Design review of a minibinder against a Streptomycetaceae RusA family endonuclease

The target is a RusA family crossover junction endodeoxyribonuclease: MIWDFVIPGIPLSVNSKDAKKKQRWIEHVRSCATGKLPEDGFPLSGDVSVSVTYFHSGGTDVDIDNILKRIIDGMYPEVMDDDAQIQDVSASRREMVGASFRNPPPIILPYLVSADPFVYVTVYAAMPQEELPWIGKMKR

The starting design is a 70-residue minibinder: MKISKKEKKFFFSFKIFQHLLLNNNLSEEEERELFKVLIKKFKKNKVSKKFEKKVKKKFKKVLKIKKKKQ

A model of the two together, with the target as the first chain:
């Protein structure tokens, strides 16, 4: 894990037609993603994997496949130069109430106790293609 | 006993706090910070004094159990 951050709130769907909501959400994401960025090592220049987890307290109408774009839109150019660097992306929904937590990331602890909805984002170095079990690079 | 919608929302926060305290190795500073979040949520939700007493009793039980686990 190279970088992580929390975005308080209910994530905006890519299907939202409200341009002002879109702009406010993306700026909110950017503020959260960059609030404590180190002076060195950013933007990331290599390929990355991005994982997004939406935590809620039940009854969500959020479609998990629709939340990625507007979160990623807030991450470049500050976290990575370009969204083309993202080789893997994943999204998950998790209900906080009734859940069991074992060694959760310390950064999310206050947000879990608050029980208000939030998103947790992690950035990893992407696994090189030749390390995957079924694909590699062709030798010349 | 019937609890308000606001009291139910606070109860969710308390249950998560209880779980984290009992099932994770939190530092004393982390515990205090989480307790502050819980108190802030409690004040915001305007819960009854009867509910407040119930929560304080449950909190004391959680701390006693945690002491024994050490």
């Amino acid at each position: 894990m190279i970088w992580d951050f929390v975005i308080p709130g209910i994530p905006l769907s890519v299907n939202s037609k409200d341009a002002k909501k879109k702009q406010r959400w993306i700026e909110h994401v950017r503020s959260c993603a960059t609030g404590k960025l180190p002076e060195d090592g950013f933007p990331l220049s290599g390929d990355v994997s991005v994982s997004v987890t939406y935590f809620h307290s039940g009854g969500t109408d959020v479609d998990i496949d629709n939340i990625l774009k507007r979160i990623i839109d807030g991450m470049y150019p500050e976290v990575m130069d370009d969204d083309a660097q993202i080789q893997d992306v994943s999204a998950s929904r998790r209900e906080m109430v009734g859940a069991s937590f074992r060694n959760p990331p310390p950064i999310i602890l206050p947000y879990l106790v608050s029980a208000d909805p939030f998103v947790y984002v992690t950035v990893y170095a992407a696994m090189p293609q030749e390390e995957l079990p079924w694909i590699g690079k062709m030798k010349r | 006993m019937k609890i308000s919608k606001k009291e139910k929302k606070f109860f969710f926060s308390f249950k998560i706090f209880q779980h984290l305290l009992l099932n994770n190795n939190l530092s004393e500073e982390e515990e205090r910070e989480l307790f502050k979040v819980l108190i802030k949520k409690f004040k915001k939700n305007k819960v009854s004094k009867k509910f407040e007493k119930k929560v304080k009793k449950k909190f004391k039980k959680v701390l006693k159990i945690k002491k024994k686990k050490q």

The site spans target residues M96 to D116, so residues numbered 96 or higher here are the target's and all others are the binder's. A target helix presents a hydrophobic face of L109, P110, L112 and V113, followed by S114. The preceding loop offers M96, V97, F101 and backbone groups for hydrogen bonding, and the following loop carries the acidic D116.

The binder's first helix lays F12, I16, F17 and L20 against the hydrophobic residues, and its second adds L34, V37 and L38. At one end, H19 and N24 hydrogen bond to the target's loop backbone. At the other, S13 and K41 bond to the backbone where the target helix finishes. All structures and effects on binding described here are computed, not measured.

1. H19E+L34F makes predicted affinity fall sharply from the starting design, which remains the running best until a variant surpasses it. H19 rests against S100 and F101 and bonds to the F101 backbone, while L34 covers L109, P110 and V113. With a new charge at one position and a bulky ring at the other, the variant has no reliable placement on the target. The two effects cannot be separated.

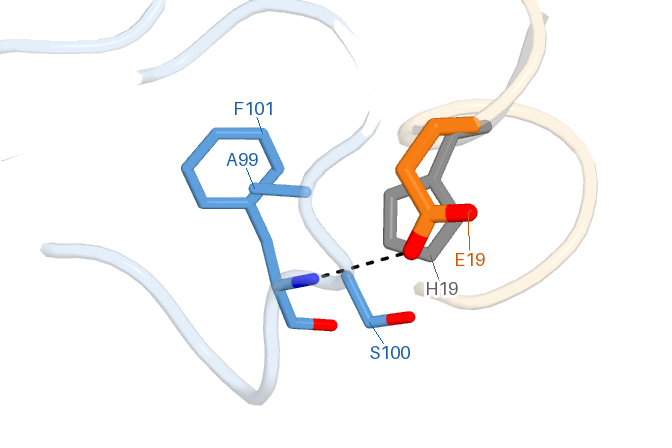
H19E beside target A99, S100 and F101, with the old side chain in gray, the new one in orange and target residues in blue. Throughout, dashed lines are the polar contacts of just the one model drawn; some don't hold up in repeat predictions, and the text doesn't count them.

2. L20Q is far inferior by the score. Leucine in the first helix reaches F101, L109 and L112, whereas glutamine keeps only L109. The binder shifts: F12 gains hydrophobic partners, but S13 loses its bond to S114, I16 leaves M96 and F17 leaves V113. A polar amide probably fits this hydrophobic patch poorly.

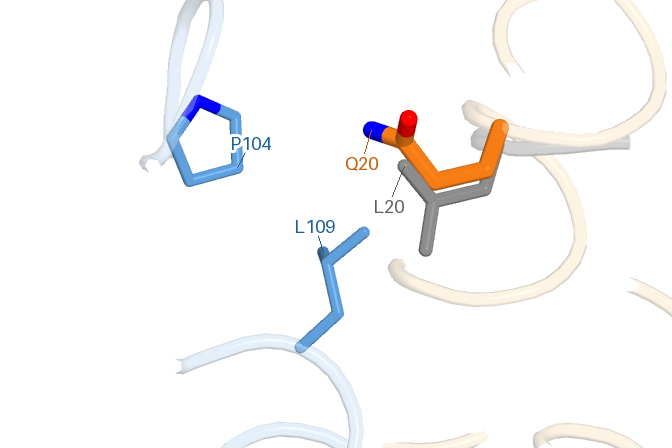
L20Q near target P104 and L109, with the old binder superimposed on the new pose.

3. With N24D, the modelled interface deteriorates. Asparagine in the binder's loop bonds to the backbone of F101 and N103, while aspartate only grazes N103 and P104. The two are similar in size, so the likely cause is that aspartate lacks the amide NH2 that can donate to backbone carbonyls.

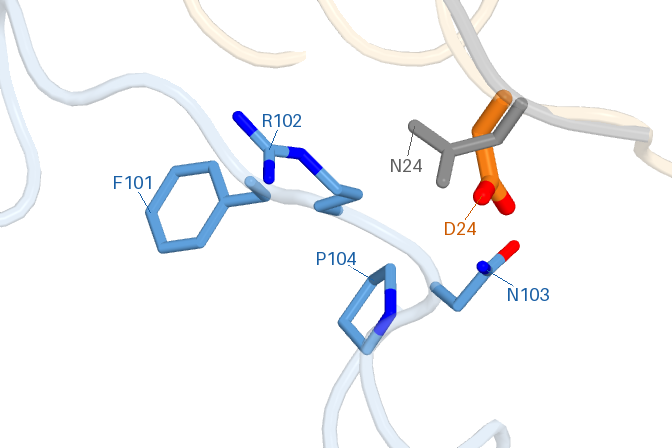
N24D alongside target F101, R102, N103 and P104.

4. L34K+L38F is much less likely to bind, by the model. Both leucines meet V113 from the second helix, and L34 also meets L109 and P110. The variant finds no dependable pose. Burying a lysine could be costly, as could crowding V113 with a ring, but neither edit is tested alone.

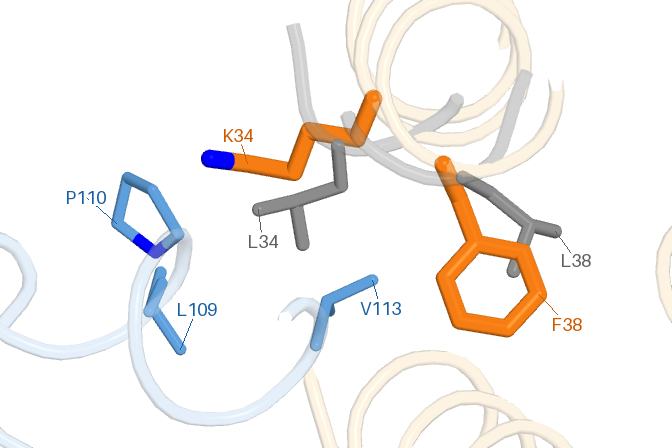
L34K+L38F overlaid on the earlier design's pose, with target L109, P110 and V113.

5. K41F brings a large fall in predicted affinity. Lysine lies against S114, bonds to its backbone and forms a salt bridge with D116. Phenylalanine makes no lasting contact, and S13 also loses its bond to S114. Although binder K9 picks up a salt bridge to D116, that apparently cannot replace the polar anchor at position 41.

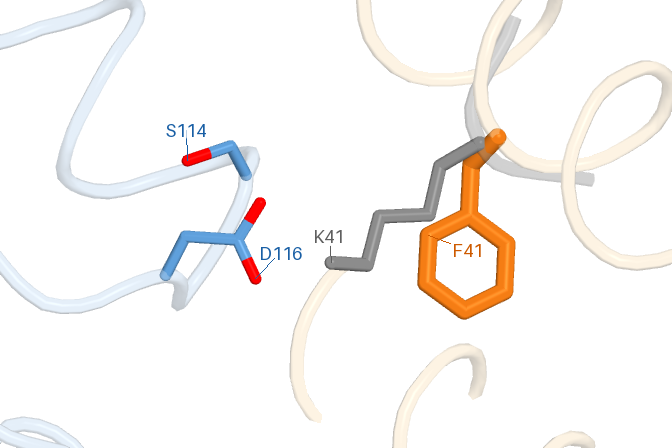
K41F with target S114 and D116.

6. Under L20M, the modelled interface deteriorates severely. Leucine's packing against F101, L109 and L112 gives way to an uncertain pose. Methionine is also hydrophobic but is unbranched and more flexible, which suggests that shape matters here as well as polarity.

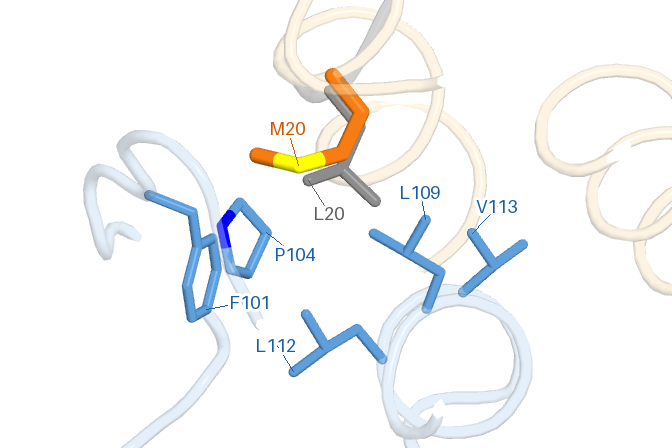
L20M overlaid on the earlier design's pose, among target F101, L109, L112 and V113.

7. V37Y scores as far inferior. The compact valine sits against P110, V113 and S114, and with tyrosine the model cannot place the binder with confidence. The binder and target helices probably approach too closely here to admit a ring.

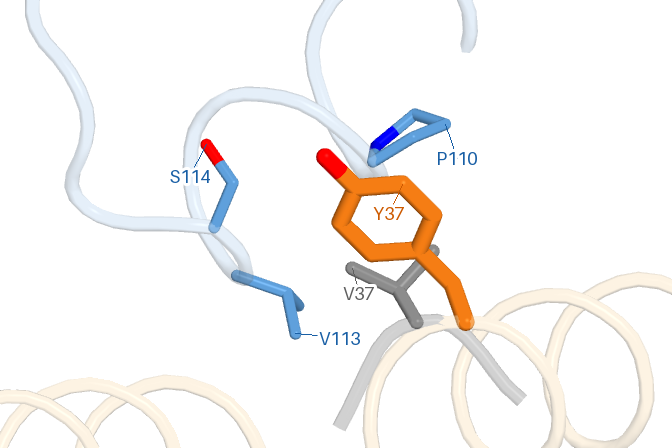
V37Y facing target P110, V113 and S114.

8. For H19S+L20F, predicted affinity falls steeply. Both original residues touch F101, with H19 also on S100 and L20 on L109 and L112. No trustworthy pose emerges for the variant. Serine may be too short to reach the loop backbone and phenylalanine too large for the leucine's space, but the pair does not show which matters.

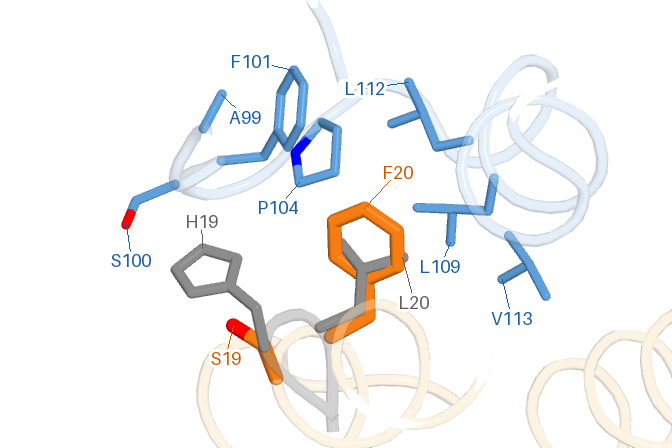
H19S+L20F with target S100, F101, L109 and L112.

9. I16R is less likely to bind, by the model. Isoleucine contacts M96 and L112, whereas arginine bonds to their backbones and lies along F101 and V113. F12 and S13 gain some packing, but H19 and L20 stop packing against F101, and S13 loses its bond to S114. The long side chain seems to make its contacts at its neighbours' expense.

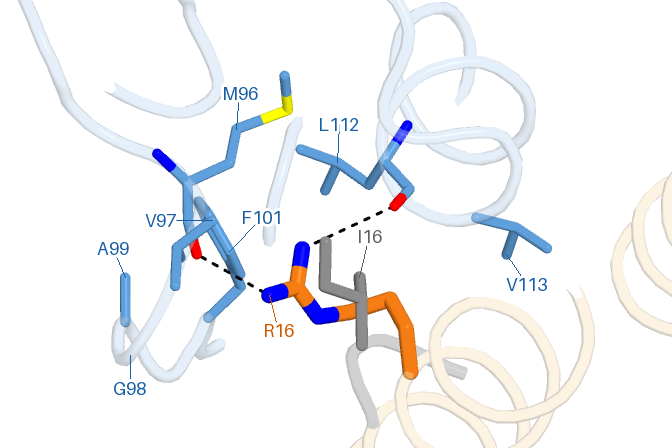
I16R among target M96, F101, L112 and V113.

10. S13D causes a large fall in predicted affinity. Serine bonds to the backbone of V113 and S114, while the aspartate variant has no settled pose. Free carbonyls at the end of a helix welcome a hydroxyl donor and would be expected to repel a carboxylate.

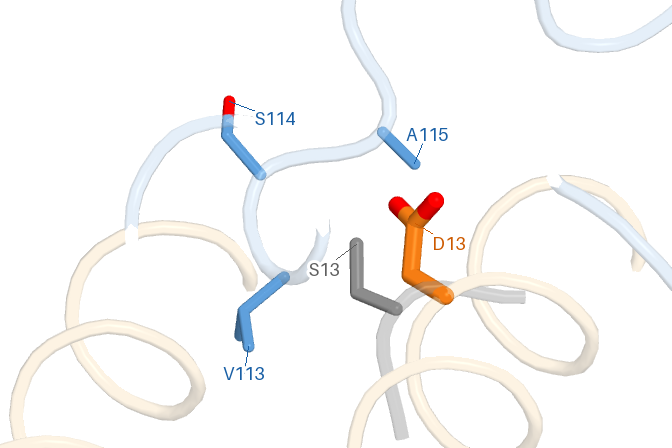
S13D overlaid on the earlier design's pose, beside target V113, S114 and A115.

11. L26F is inferior by the score. Leucine in the binder's loop only brushes L109, and phenylalanine packs against it. I16 also gains A115, while L34 loses P110. These contacts do not clearly explain the decline.

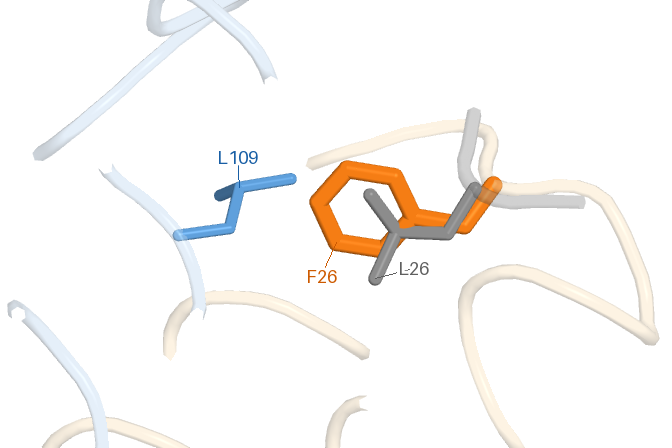
L26F next to target L109.

12. With I16V, predicted affinity falls. The shorter valine keeps L112 but exchanges M96 for V113, and the salt bridge from K41 to D116 disappears. Since arginine also fares worse, position 16 may prefer a hydrophobic side chain of about isoleucine's size.

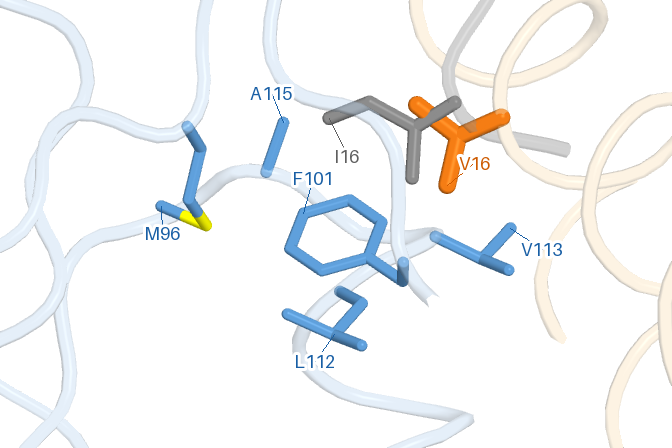
I16V with target M96, F101, L112 and V113.

13. L20F alone leaves the design much less likely to bind, by the model. Leucine's fit against F101, L109 and L112 is replaced by no dependable arrangement. This edit could therefore account for the result of variant 8 without H19S. Together with glutamine and methionine, it points to a space closely matched to leucine.

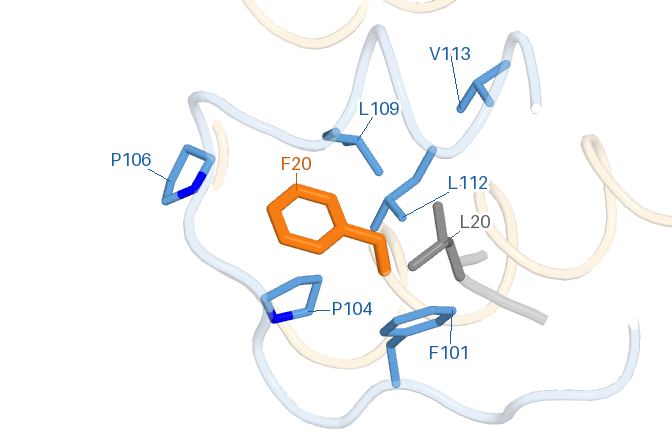
L20F amid target F101, P104, P106, L109, L112 and V113.

14. F12K+S13N makes the modelled interface deteriorate greatly. Phenylalanine rests on V97, but lysine finds no steady partner. Asparagine keeps serine's bond to the S114 backbone and loses the one to V113, and I16 comes away from M96. Lost packing and lost hydrogen bonding may both contribute.

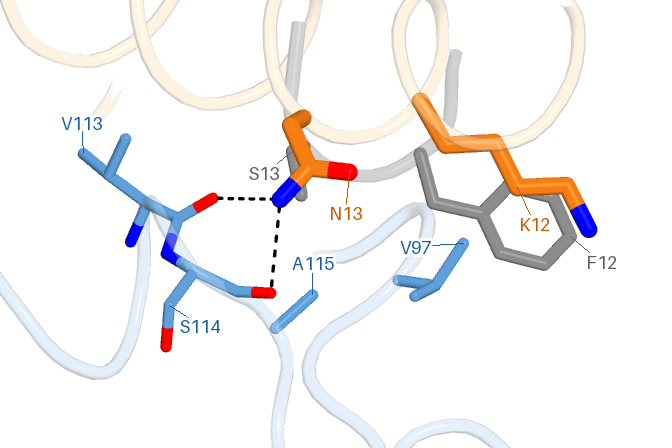
F12K+S13N with target V97, V113, S114 and A115.

15. By the score, I16Y+F17I is far inferior. In the running best, I16 meets M96 and L112 while F17 covers V113. The variant's position on the target is uncertain. Tyrosine may overfill one space, or isoleucine may cover V113 less well than a ring does.

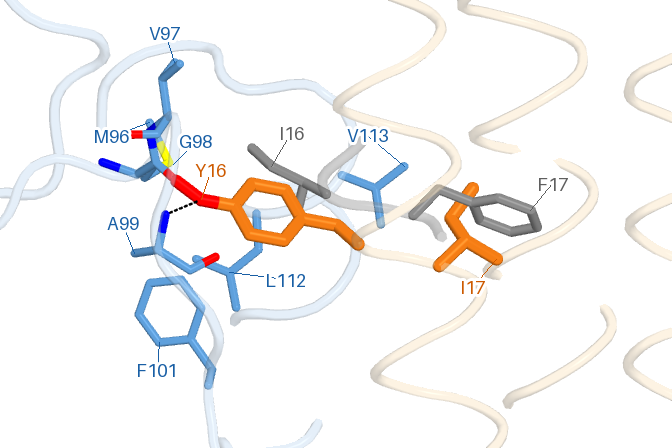
I16Y+F17I near target M96, F101, L112 and V113.

16. With V37F, predicted affinity falls sharply. Valine fits against P110, V113 and S114, but phenylalanine, like tyrosine, yields no reliable pose. This implicates the bulk of the ring more than tyrosine's hydroxyl.

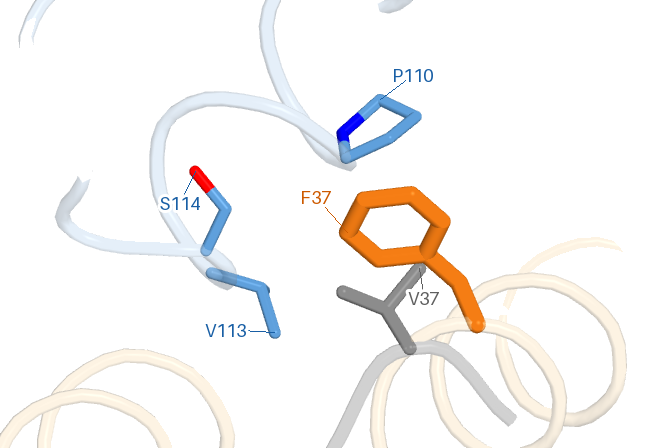
V37F opposite target P110, V113 and S114.

17. L34I is superior by the score and becomes the running best. Isoleucine retains L109 and V113 and gives up P110, while binder L26 and E30 now pack against L109. Moving the branch closer to the backbone keeps the position hydrophobic without adding bulk, and may let these neighbours close around L109.

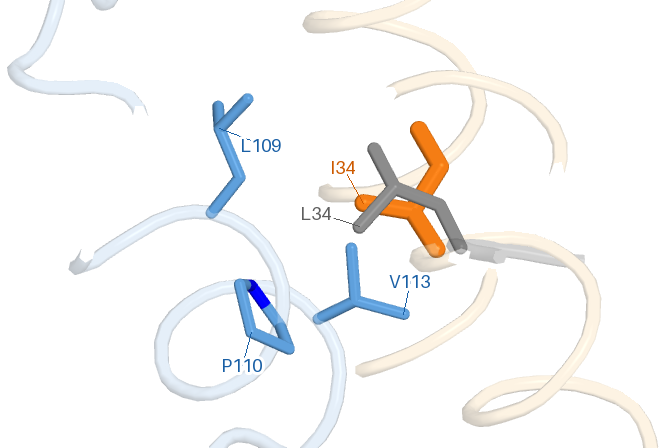
L34I with target L109, P110 and V113.

18. H19D, added to L34I, makes predicted affinity rise and is carried forward. Aspartate loses histidine's packing against F101 but keeps the bond to its backbone and the contact with S100, to which it adds a hydrogen bond. Binder K9 also gains a salt bridge to D116. A short carboxylate appears well suited to this polar edge. Glutamate was tried only alongside L34F, so variant 1 does not establish whether a longer acid would serve.

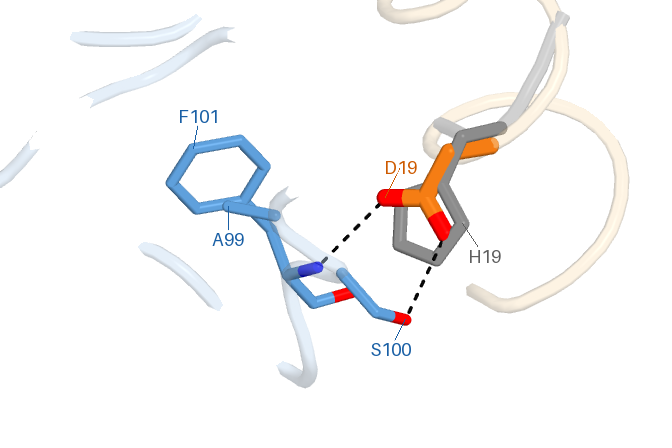
H19D beside target A99, S100 and F101.

19. When F17W+V37A is added to L34I+H19D, the modelled interface improves, and both edits are kept. Tryptophan covers V113 as phenylalanine did, while alanine retains P110 and V113 but releases S114. The K9 salt bridge to D116 is lost, as is the contact of binder E33 with P110, so the contacts alone do not explain the gain. A larger ring on one helix may complement a smaller residue on the other, but neither edit can be credited separately.

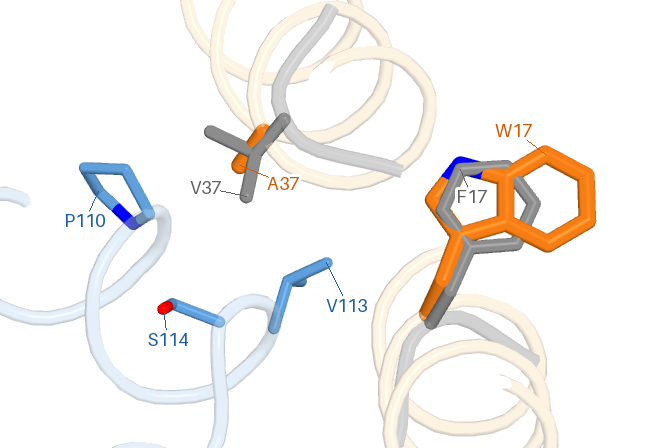
F17W+V37A with target P110, V113 and S114.

The overall best design carries F17W+H19D+L34I+V37A. It is far superior to the start by the score, and its interface is predicted with confidence.

Its sequence is: MKISKKEKKFFFSFKIWQDLLLNNNLSEEEEREIFKALIKKFKKNKVSKKFEKKVKKKFKKVLKIKKKKQ

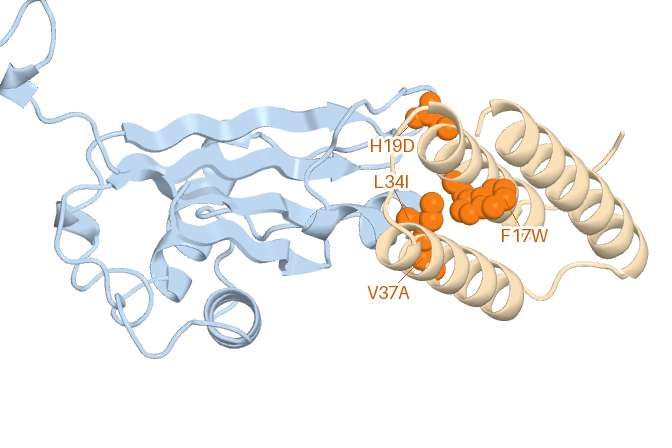
The whole final complex, with the target in pale blue, the binder in pale orange and side chains that differ from the start as orange spheres.

The predictions favor a closely fitted hydrophobic centre over target F101, L109, P110, L112 and V113. On the binder, that means leucine at 20, isoleucine at 16 and 34, and tryptophan at 17 paired with alanine at 37. F12 on V97 and L38 on V113 extend this surface, though neither is edited alone, and L26 and E30 flank L109.

Around that centre, they favor polar side chains matched to the target's backbone and charges. S13 and N24 supply compact hydrogen bond donors, and K41 reaches both the S114 backbone and D116. D19 bonds to S100 and the F101 backbone, and in the final model it also forms a salt bridge with R102, against which binder N23 rests.

The predictions argue against aromatic rings at binder positions 20, 26, 37 and 41, acids at 13 and 24, and glutamine at 20 or arginine at 16. Even the conservative L20M and I16V are disfavored, so side chains in the centre appear to need the right shape as well as hydrophobic character.